A tyrosine on a strand, beside a methionine, marks this site on a bacterial mRNA interferase, a type II toxin of the RelE/StbE family. The binder is a nanobody. All structures and outcomes here are computed predictions, and real binding may differ.

Target: MEFFPEAISDLKKVEKSVALRVLNKLKWISENFSEITPESLTGKLKGLFKLRVGNWRVIYSVDRKKKVIKIYMVAHRSKIYKF

Starting nanobody: EVQLQASGGGLVQAGGSLRLSCAASGRYSSLRARAWFRQAPGKEREFVTAINGVDGSTSYTDSVKGRFTISRDNAKNTVYLEMNSLKPEDTAVYYCATSKRPFGSPSPSESSYAYWGQGTQVTVSS

The predicted pose of the binder on its target:
Amino acid sequence: MEFFPEAISDLKKVEKSVALRVLNKLKWISENFSEITPESLTGKLKGLFKLRVGNWRVIYSVDRKKKVIKIYMVAHRSKIYKF
Amino acid sequence: EVQLQASGGGLVQAGGSLRLSCAASGRYSSLRARAWFRQAPGKEREFVTAINGVDGSTSYTDSVKGRFTISRDNAKNTVYLEMNSLKPEDTAVYYCATSKRPFGSPSPSESSYAYWGQGTQVTVSS
Repeated sequence: MEFFPEAISDLKKVEKSVALRVLNKLKWISENFSEITPESLTGKLKGLFKLRVGNWRVIYSVDRKKKVIKIYMVAHRSKIYKF
Repeated sequence: EVQLQASGGGLVQAGGSLRLSCAASGRYSSLRARAWFRQAPGKEREFVTAINGVDGSTSYTDSVKGRFTISRDNAKNTVYLEMNSLKPEDTAVYYCATSKRPFGSPSPSESSYAYWGQGTQVTVSS
């Protein structure tokens, strides 16, 4: 897993329990990506995926060449397209 | 909300090289496209190069292709412009800018950029 600086900063701002759930789900995805159907984003975020954790969304992509997921941000569901 | 600090300008002889730096701070700055524009005396500001904040893809205006290279260091939140084979025509104030939104694509249009640095002077003598 590779985290952008913004994703790290976002995780520090959410409740610890939310951050732990996000990290656990991201770890599972990184180990099992071939077994899931990732949820694609649309519009200006086309080509990226979202992970749902309660009211929160994690925006990520997959670099299949390096076999790594890249985590860009963690945002509230109401703000994911308002950047 | 994004602050940009451009540096690395100076005086060089034709054929010389310089490296410009554009350090950024502020909300989602590494996810925004980062561009260099330049303005020569008496001319309109023109696009030089840009880098996509997400995938790192680059674009260049034709007059600098093969001579200039844009790159980034996300850990330092800094974008570099390596300028080689400099010509007197490259003399200008070089401005660093970031796109209006994170995840935005690089664009040669000034109107696509919301945050601008103060500029750094590059002077190439013949």

Numbering is sequential, without an antibody scheme. Every swap is in the nanobody, and its contact partners are always target residues. Each design is compared with the parent sequence, the best so far.

## Design 1: lysines and a proline

Problem: Val54 packs on target Tyr72, Arg101 and Pro102 meet Phe83, and Arg32 has no steady partner. What follows from p.Arg32Lys, p.Val54Pro, p.Arg101Lys and p.Pro102Lys?

Solution: The design ranks worse, with no reliable pose. Losing Pro102 may loosen CDR3, but no swap can be singled out.

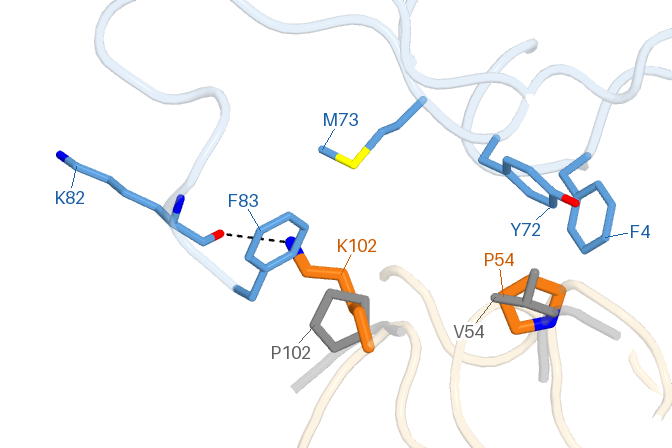
Swaps p.Val54Pro and p.Pro102Lys near target Tyr72 and Phe83, with old side chains gray, new ones orange and target residues blue. Only one of the repeated predictions is pictured each time, with dashes for its possible hydrogen bonds; the text follows the consensus of the predictions, so the two can differ.

## Design 2: a larger ring

Problem: CDR3's Phe103 lies against target Leu45, Leu48, Ile59, Tyr72 and Met73, while Lys100 holds no steady contact. How do p.Lys100Arg and p.Phe103Trp fare?

Solution: They rank worse. The placement is too uncertain to show why.

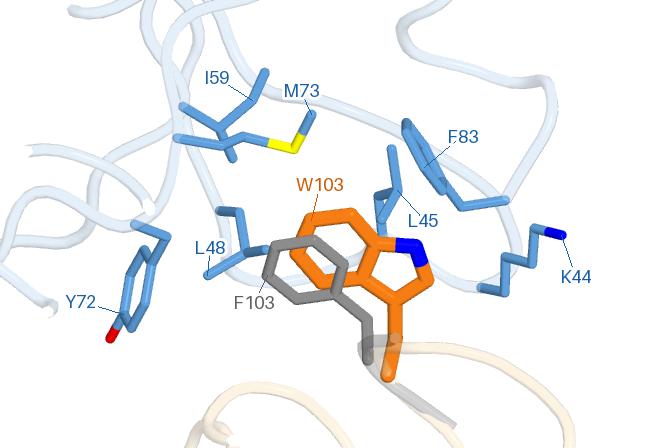
Swap p.Phe103Trp beside target Leu45, Leu48 and Tyr72.

## Design 3: aspartate and leucine

Problem: CDR1's Ser29 makes a backbone hydrogen bond to target Glu6, and Phe103 covers the hydrophobic patch. What about p.Ser29Asp with p.Phe103Leu?

Solution: This pair ranks worse, without a trustworthy pose. Aspartate may repel Glu6, and leucine offers less packing surface.

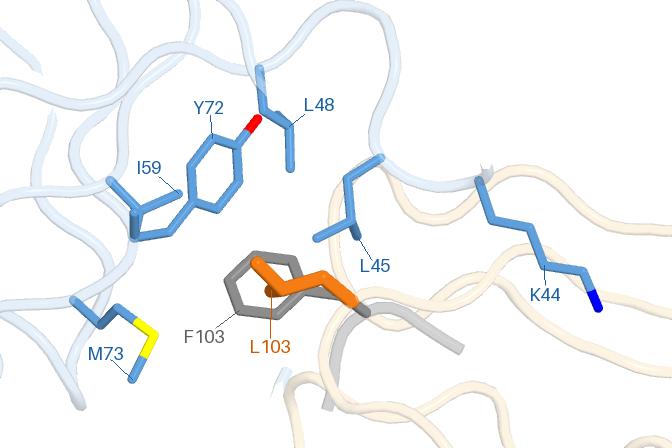
Swap p.Phe103Leu near target Leu45, Ile59 and Tyr72.

## Design 4: asparagine and proline

Problem: Ser30 hydrogen-bonds to target Glu6, and CDR2's Val54 rests on Tyr72. What do p.Ser30Asn and p.Val54Pro do?

Solution: The design ranks far better and becomes the parent sequence. Asn30 keeps the hydrogen bonds and adds packing on Phe4 and Glu6, while Pro54 stays on Tyr72. Nanobody Tyr28 now reaches Asp10, and framework Asn74 reaches Pro5. A snugger CDR1 and a stiffer CDR2 may both contribute.

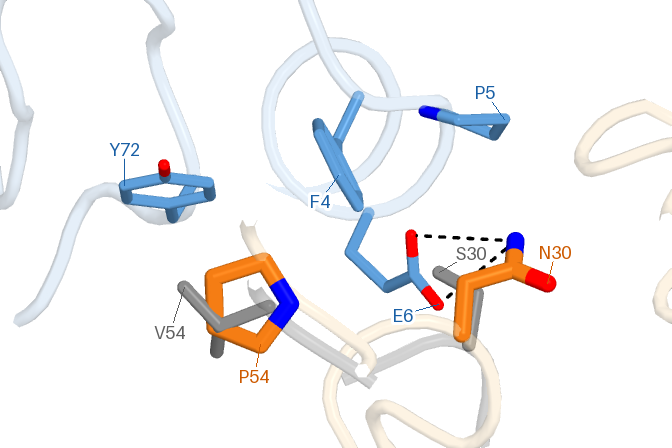
Swaps p.Ser30Asn and p.Val54Pro with target Phe4, Glu6 and Tyr72.

## Design 5: all three loops

Problem: Ser29 bonds to target Glu6, Gly53 grazes Phe4, Arg101 bonds to Phe83's backbone near Lys44, and Phe103 occupies the patch. Where do p.Ser29Asn, p.Gly53Glu, p.Arg101Leu and p.Phe103Met lead?

Solution: To a far worse rank and no dependable pose. Glutamate may crowd Phe4, and methionine lacks a ring's flat face.

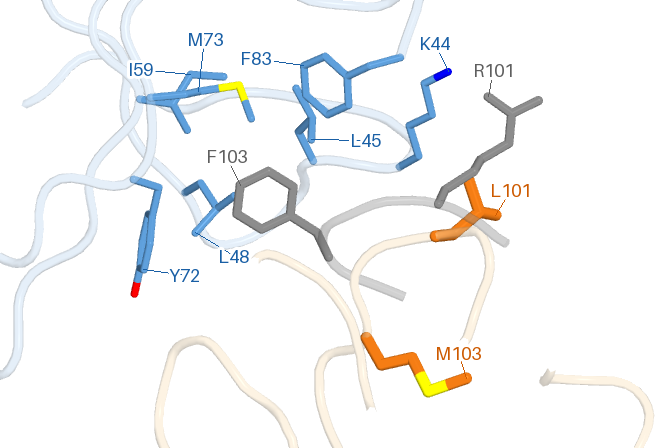
Swaps p.Phe103Met and p.Arg101Leu, overlaid on the parent's pose, near target Lys44, Tyr72 and Phe83.

## Design 6: histidine and isoleucine

Problem: Asn30 engages target Phe4 and Glu6, and Phe103 meets Tyr72 and its hydrophobic neighbors. How do p.Asn30His and p.Phe103Ile compare?

Solution: They rank far worse, and docking is uncertain. Either new shape could disturb a close fit.

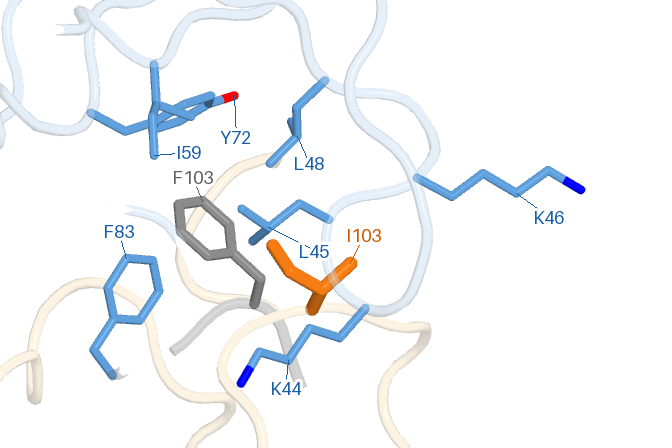
Swap p.Phe103Ile, overlaid on the parent's pose, near target Leu45, Leu48 and Tyr72.

## Design 7: leucine and aspartate

Problem: Tyr28 packs on target Glu6, Asp10 and Met73 and hydrogen-bonds to Asp10, while Pro102 leans on Phe83. What comes of p.Tyr28Leu and p.Pro102Asp?

Solution: The result ranks far worse, with no convincing pose. Leucine has no hydroxyl for Asp10, and aspartate probably suits Phe83's ring poorly.

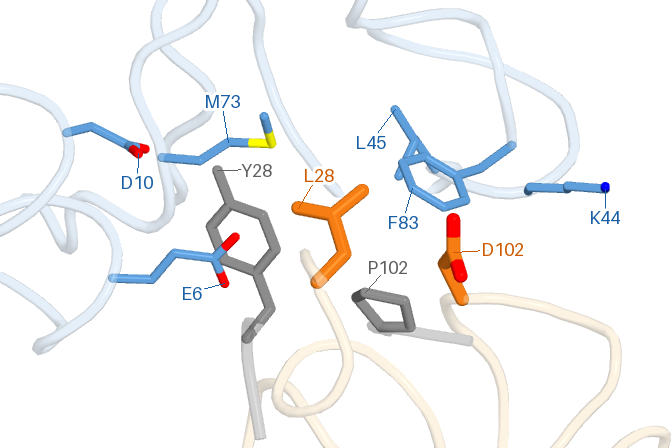
Swaps p.Tyr28Leu and p.Pro102Asp near target Asp10, Met73 and Phe83.

## Design 8: bulk and charge

Problem: Leu31 sits against target Phe4 and Tyr72, and Asp55 brushes Lys70. What happens with p.Leu31Trp and p.Asp55Lys?

Solution: The design ranks far worse and finds no reliable placement. Tryptophan may be too bulky here, and lysine could repel Lys70.

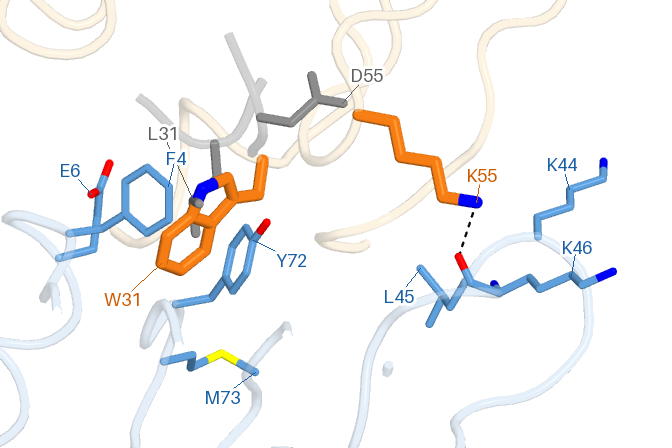
Swaps p.Leu31Trp and p.Asp55Lys with target Phe4 and Tyr72.

## Design 9: further along CDR3

Problem: Neither Gly104 nor Ser109 steadily touches the target. What is the effect of p.Gly104Ala and p.Ser109Arg?

Solution: The pair ranks better and joins the parent sequence. Neither new residue makes a steady contact, so contacts do not explain the gain. Alanine might restrain the loop.

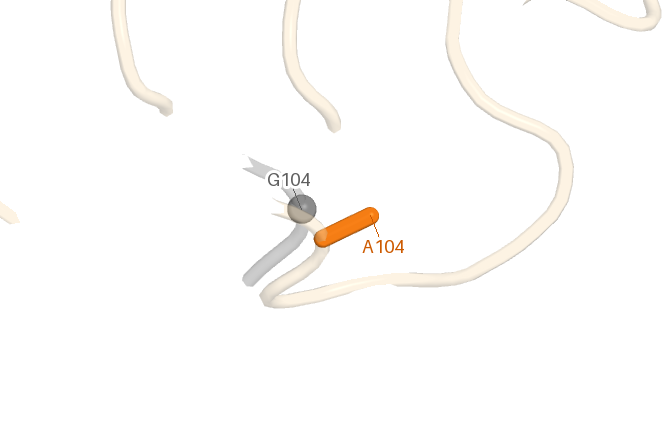
Swap p.Gly104Ala, with no target residue close enough to draw.

## Design 10: rearranging rings

Problem: Tyr28 bonds to target Asp10, Gly53 skims Phe4, and Pro102 meets Phe83. Pro54 packs on Tyr72 and makes a backbone hydrogen bond to it. What about p.Tyr28Ile, p.Gly53Phe, p.Pro54Val and p.Pro102Gly?

Solution: Together they rank far worse, leaving the pose unresolved. Removing both prolines and the Tyr28 hydroxyl may cost both rigidity and contact.

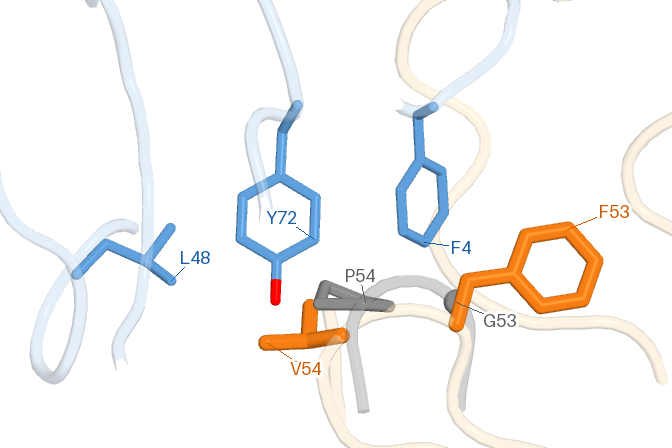
Swaps p.Pro54Val and p.Gly53Phe, overlaid on the parent's pose, near target Phe4 and Tyr72.

## Design 11: valine and serine

Problem: Asn30 hydrogen-bonds to target Glu6, and Arg101 packs and bonds with Phe83. How do p.Asn30Val and p.Arg101Ser do?

Solution: They rank far worse, with no credible pose. Valine's side chain cannot hydrogen-bond, and serine is probably too short for Phe83.

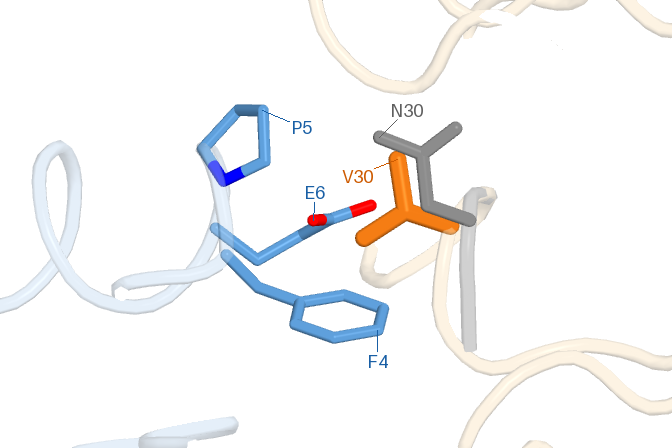
Swap p.Asn30Val, overlaid on the parent's pose, beside target Phe4, Pro5 and Glu6.

## Design 12: around the tyrosine

Problem: Pro54 and Phe103 both pack on target Tyr72. What changes with p.Pro54Met and p.Phe103Ile?

Solution: The rank is far worse. Met54 touches Leu48 and Tyr72 but lacks the backbone bond. Ile103 loses Leu48 and Tyr72, and Asn30 leaves Phe4. Isoleucine seems too small to span the patch, though methionine may share the blame.

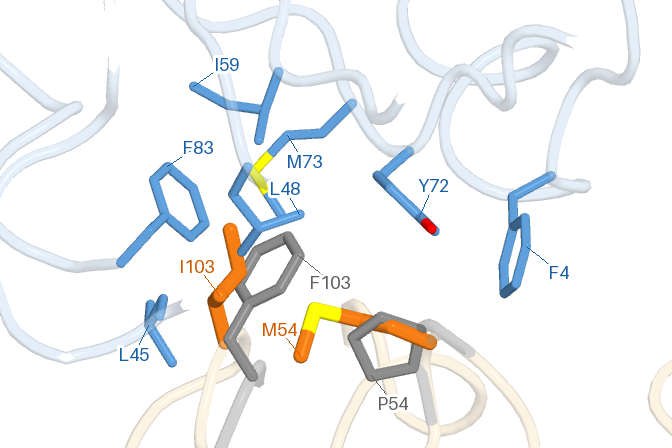
Swaps p.Phe103Ile and p.Pro54Met among target Leu45, Leu48 and Tyr72.

## Design 13: serine and leucine

Problem: Asn30 packs on target Phe4 and Glu6, while Arg101 contacts Phe83 beside the like-charged Lys44. What do p.Asn30Ser and p.Arg101Leu bring?

Solution: This design ranks far worse. Ser30 keeps the Glu6 bonds without the packing, Leu101 trades Phe83 for Lys44, and Tyr28 loses Asp10. These losses apparently outweigh any relief from repulsion.

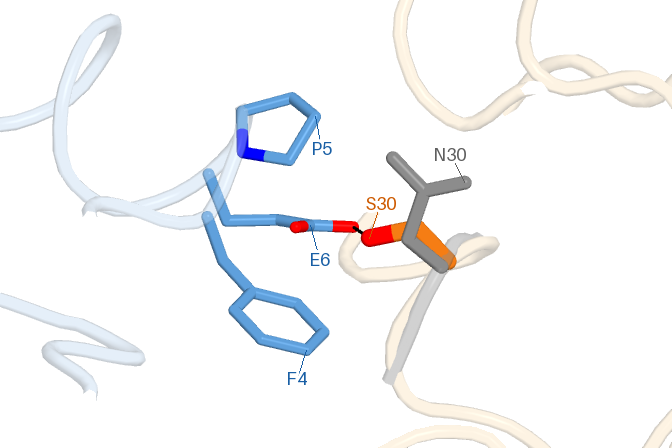
Swap p.Asn30Ser next to target Phe4, Pro5 and Glu6.

## Design 14: two starting residues

Problem: Asn30 meets target Phe4 and Glu6, and Pro54 meets Tyr72. What if p.Asn30Ser and p.Pro54Val restore the originals?

Solution: The reversal ranks far worse. Position 30 loses its packing, position 54 its backbone bond, and Tyr28 its packing on Asp10. This supports design 4's pair without separating their contributions.

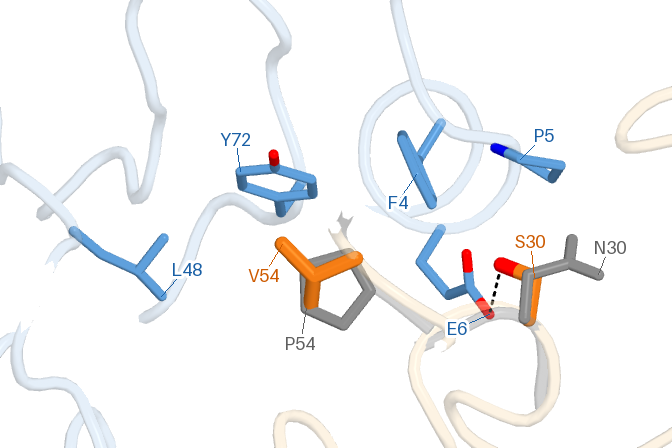
Swaps p.Asn30Ser and p.Pro54Val with target Phe4, Glu6 and Tyr72.

## Design 15: arginines in CDR1

Problem: Tyr28 bonds to target Asp10 and Ser29 to Glu6, Asp55 grazes Lys70, and Pro102 touches Phe83. How do p.Tyr28Arg, p.Ser29Arg, p.Asp55Pro and p.Pro102Tyr perform?

Solution: They rank far worse, although Arg28 forms a salt bridge with Asp10 and Tyr102 packs on Met73 and Phe83. Arg29 loses the backbone bond, Pro55 has no steady partner, and nanobody Asn74 leaves Pro5. Loop geometry may matter more than charge pairing.

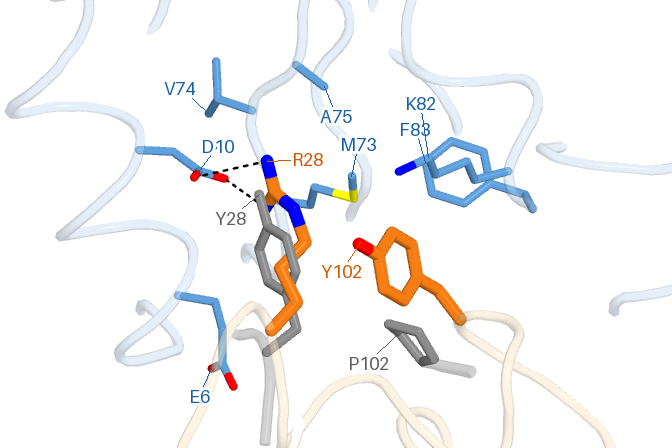
Swaps p.Tyr28Arg and p.Pro102Tyr near target Asp10, Met73 and Phe83.

## Design 16: neighbors in CDR1

Problem: Ser29 and Asn30 both hydrogen-bond to target Glu6. What follows from p.Ser29Thr and p.Asn30Tyr?

Solution: The design ranks far worse, and the pose shifts. Tyr30 reaches Tyr72 and bonds to its backbone, but neither new residue bonds to Glu6. Leu31 leaves Phe4 and Pro54 leaves Tyr72, suggesting that the added ring displaces its neighbors.

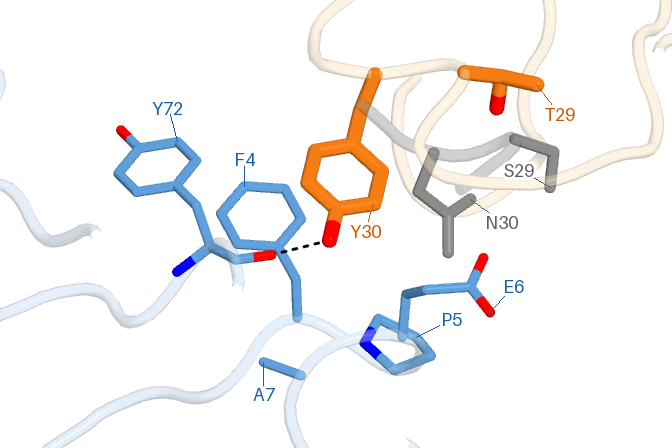
Swaps p.Asn30Tyr and p.Ser29Thr near target Phe4, Glu6 and Tyr72.

## Design 17: valine, threonine, arginine and tryptophan

Problem: Ser29's backbone bonds to target Glu6, Asp55 skims Lys70, Lys100 lacks a steady partner, and Phe103 covers the patch and touches Phe83. What about p.Ser29Val, p.Asp55Thr, p.Lys100Arg and p.Phe103Trp?

Solution: The combination ranks better, and all four swaps are kept. Val29, Thr55 and Arg100 behave like their predecessors, while Trp103 covers the patch without Phe83. Its broader ring may pack more fully, but the same two CDR3 swaps rank worse in design 2, so the surrounding sequence seems to matter.

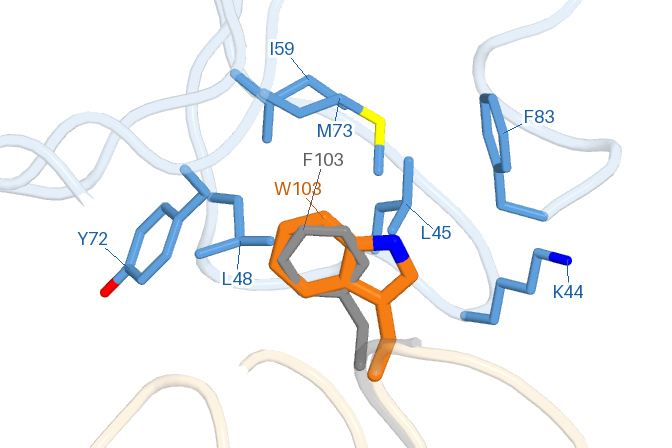
Swap p.Phe103Trp against target Leu45, Leu48, Ile59, Tyr72 and Met73.

## What the predictions favor

Design 17 is the best overall. It combines the swaps of designs 4, 9 and 17, ranks far better than the start, and has a confidently predicted interface.

Final nanobody: EVQLQASGGGLVQAGGSLRLSCAASGRYVNLRARAWFRQAPGKEREFVTAINGPTGSTSYTDSVKGRFTISRDNAKNTVYLEMNSLKPEDTAVYYCATSRRPWASPSPRESSYAYWGQGTQVTVSS

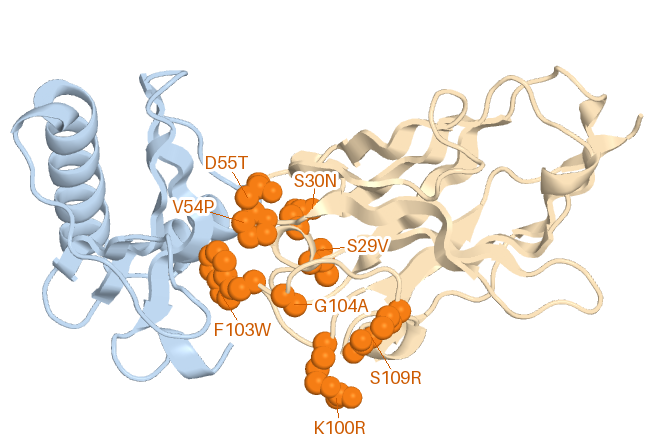
The final complex, with the target pale blue, the binder pale orange and side chains that differ from the start as orange spheres.

Because swaps always come in groups, these preferences are inferences. The predictions favor an aromatic at nanobody position 103, against target Leu45, Leu48, Ile59, Tyr72 and Met73. In CDR1, they favor Tyr28 bonding to target Asp10, a backbone bond from position 29 to Glu6, a compact polar Asn30 against Phe4 and Glu6, and a medium-sized hydrophobic Leu31. The nanobody's prolines at 54 and 102 suit target Tyr72 and Phe83, respectively.

The predictions discourage aliphatic residues at 103, bulky rings at 30 or 31, larger residues at Gly53, and replacing Tyr28. Arg101 also seems worth keeping despite target Lys44 nearby, since every design that replaces it ranks worse.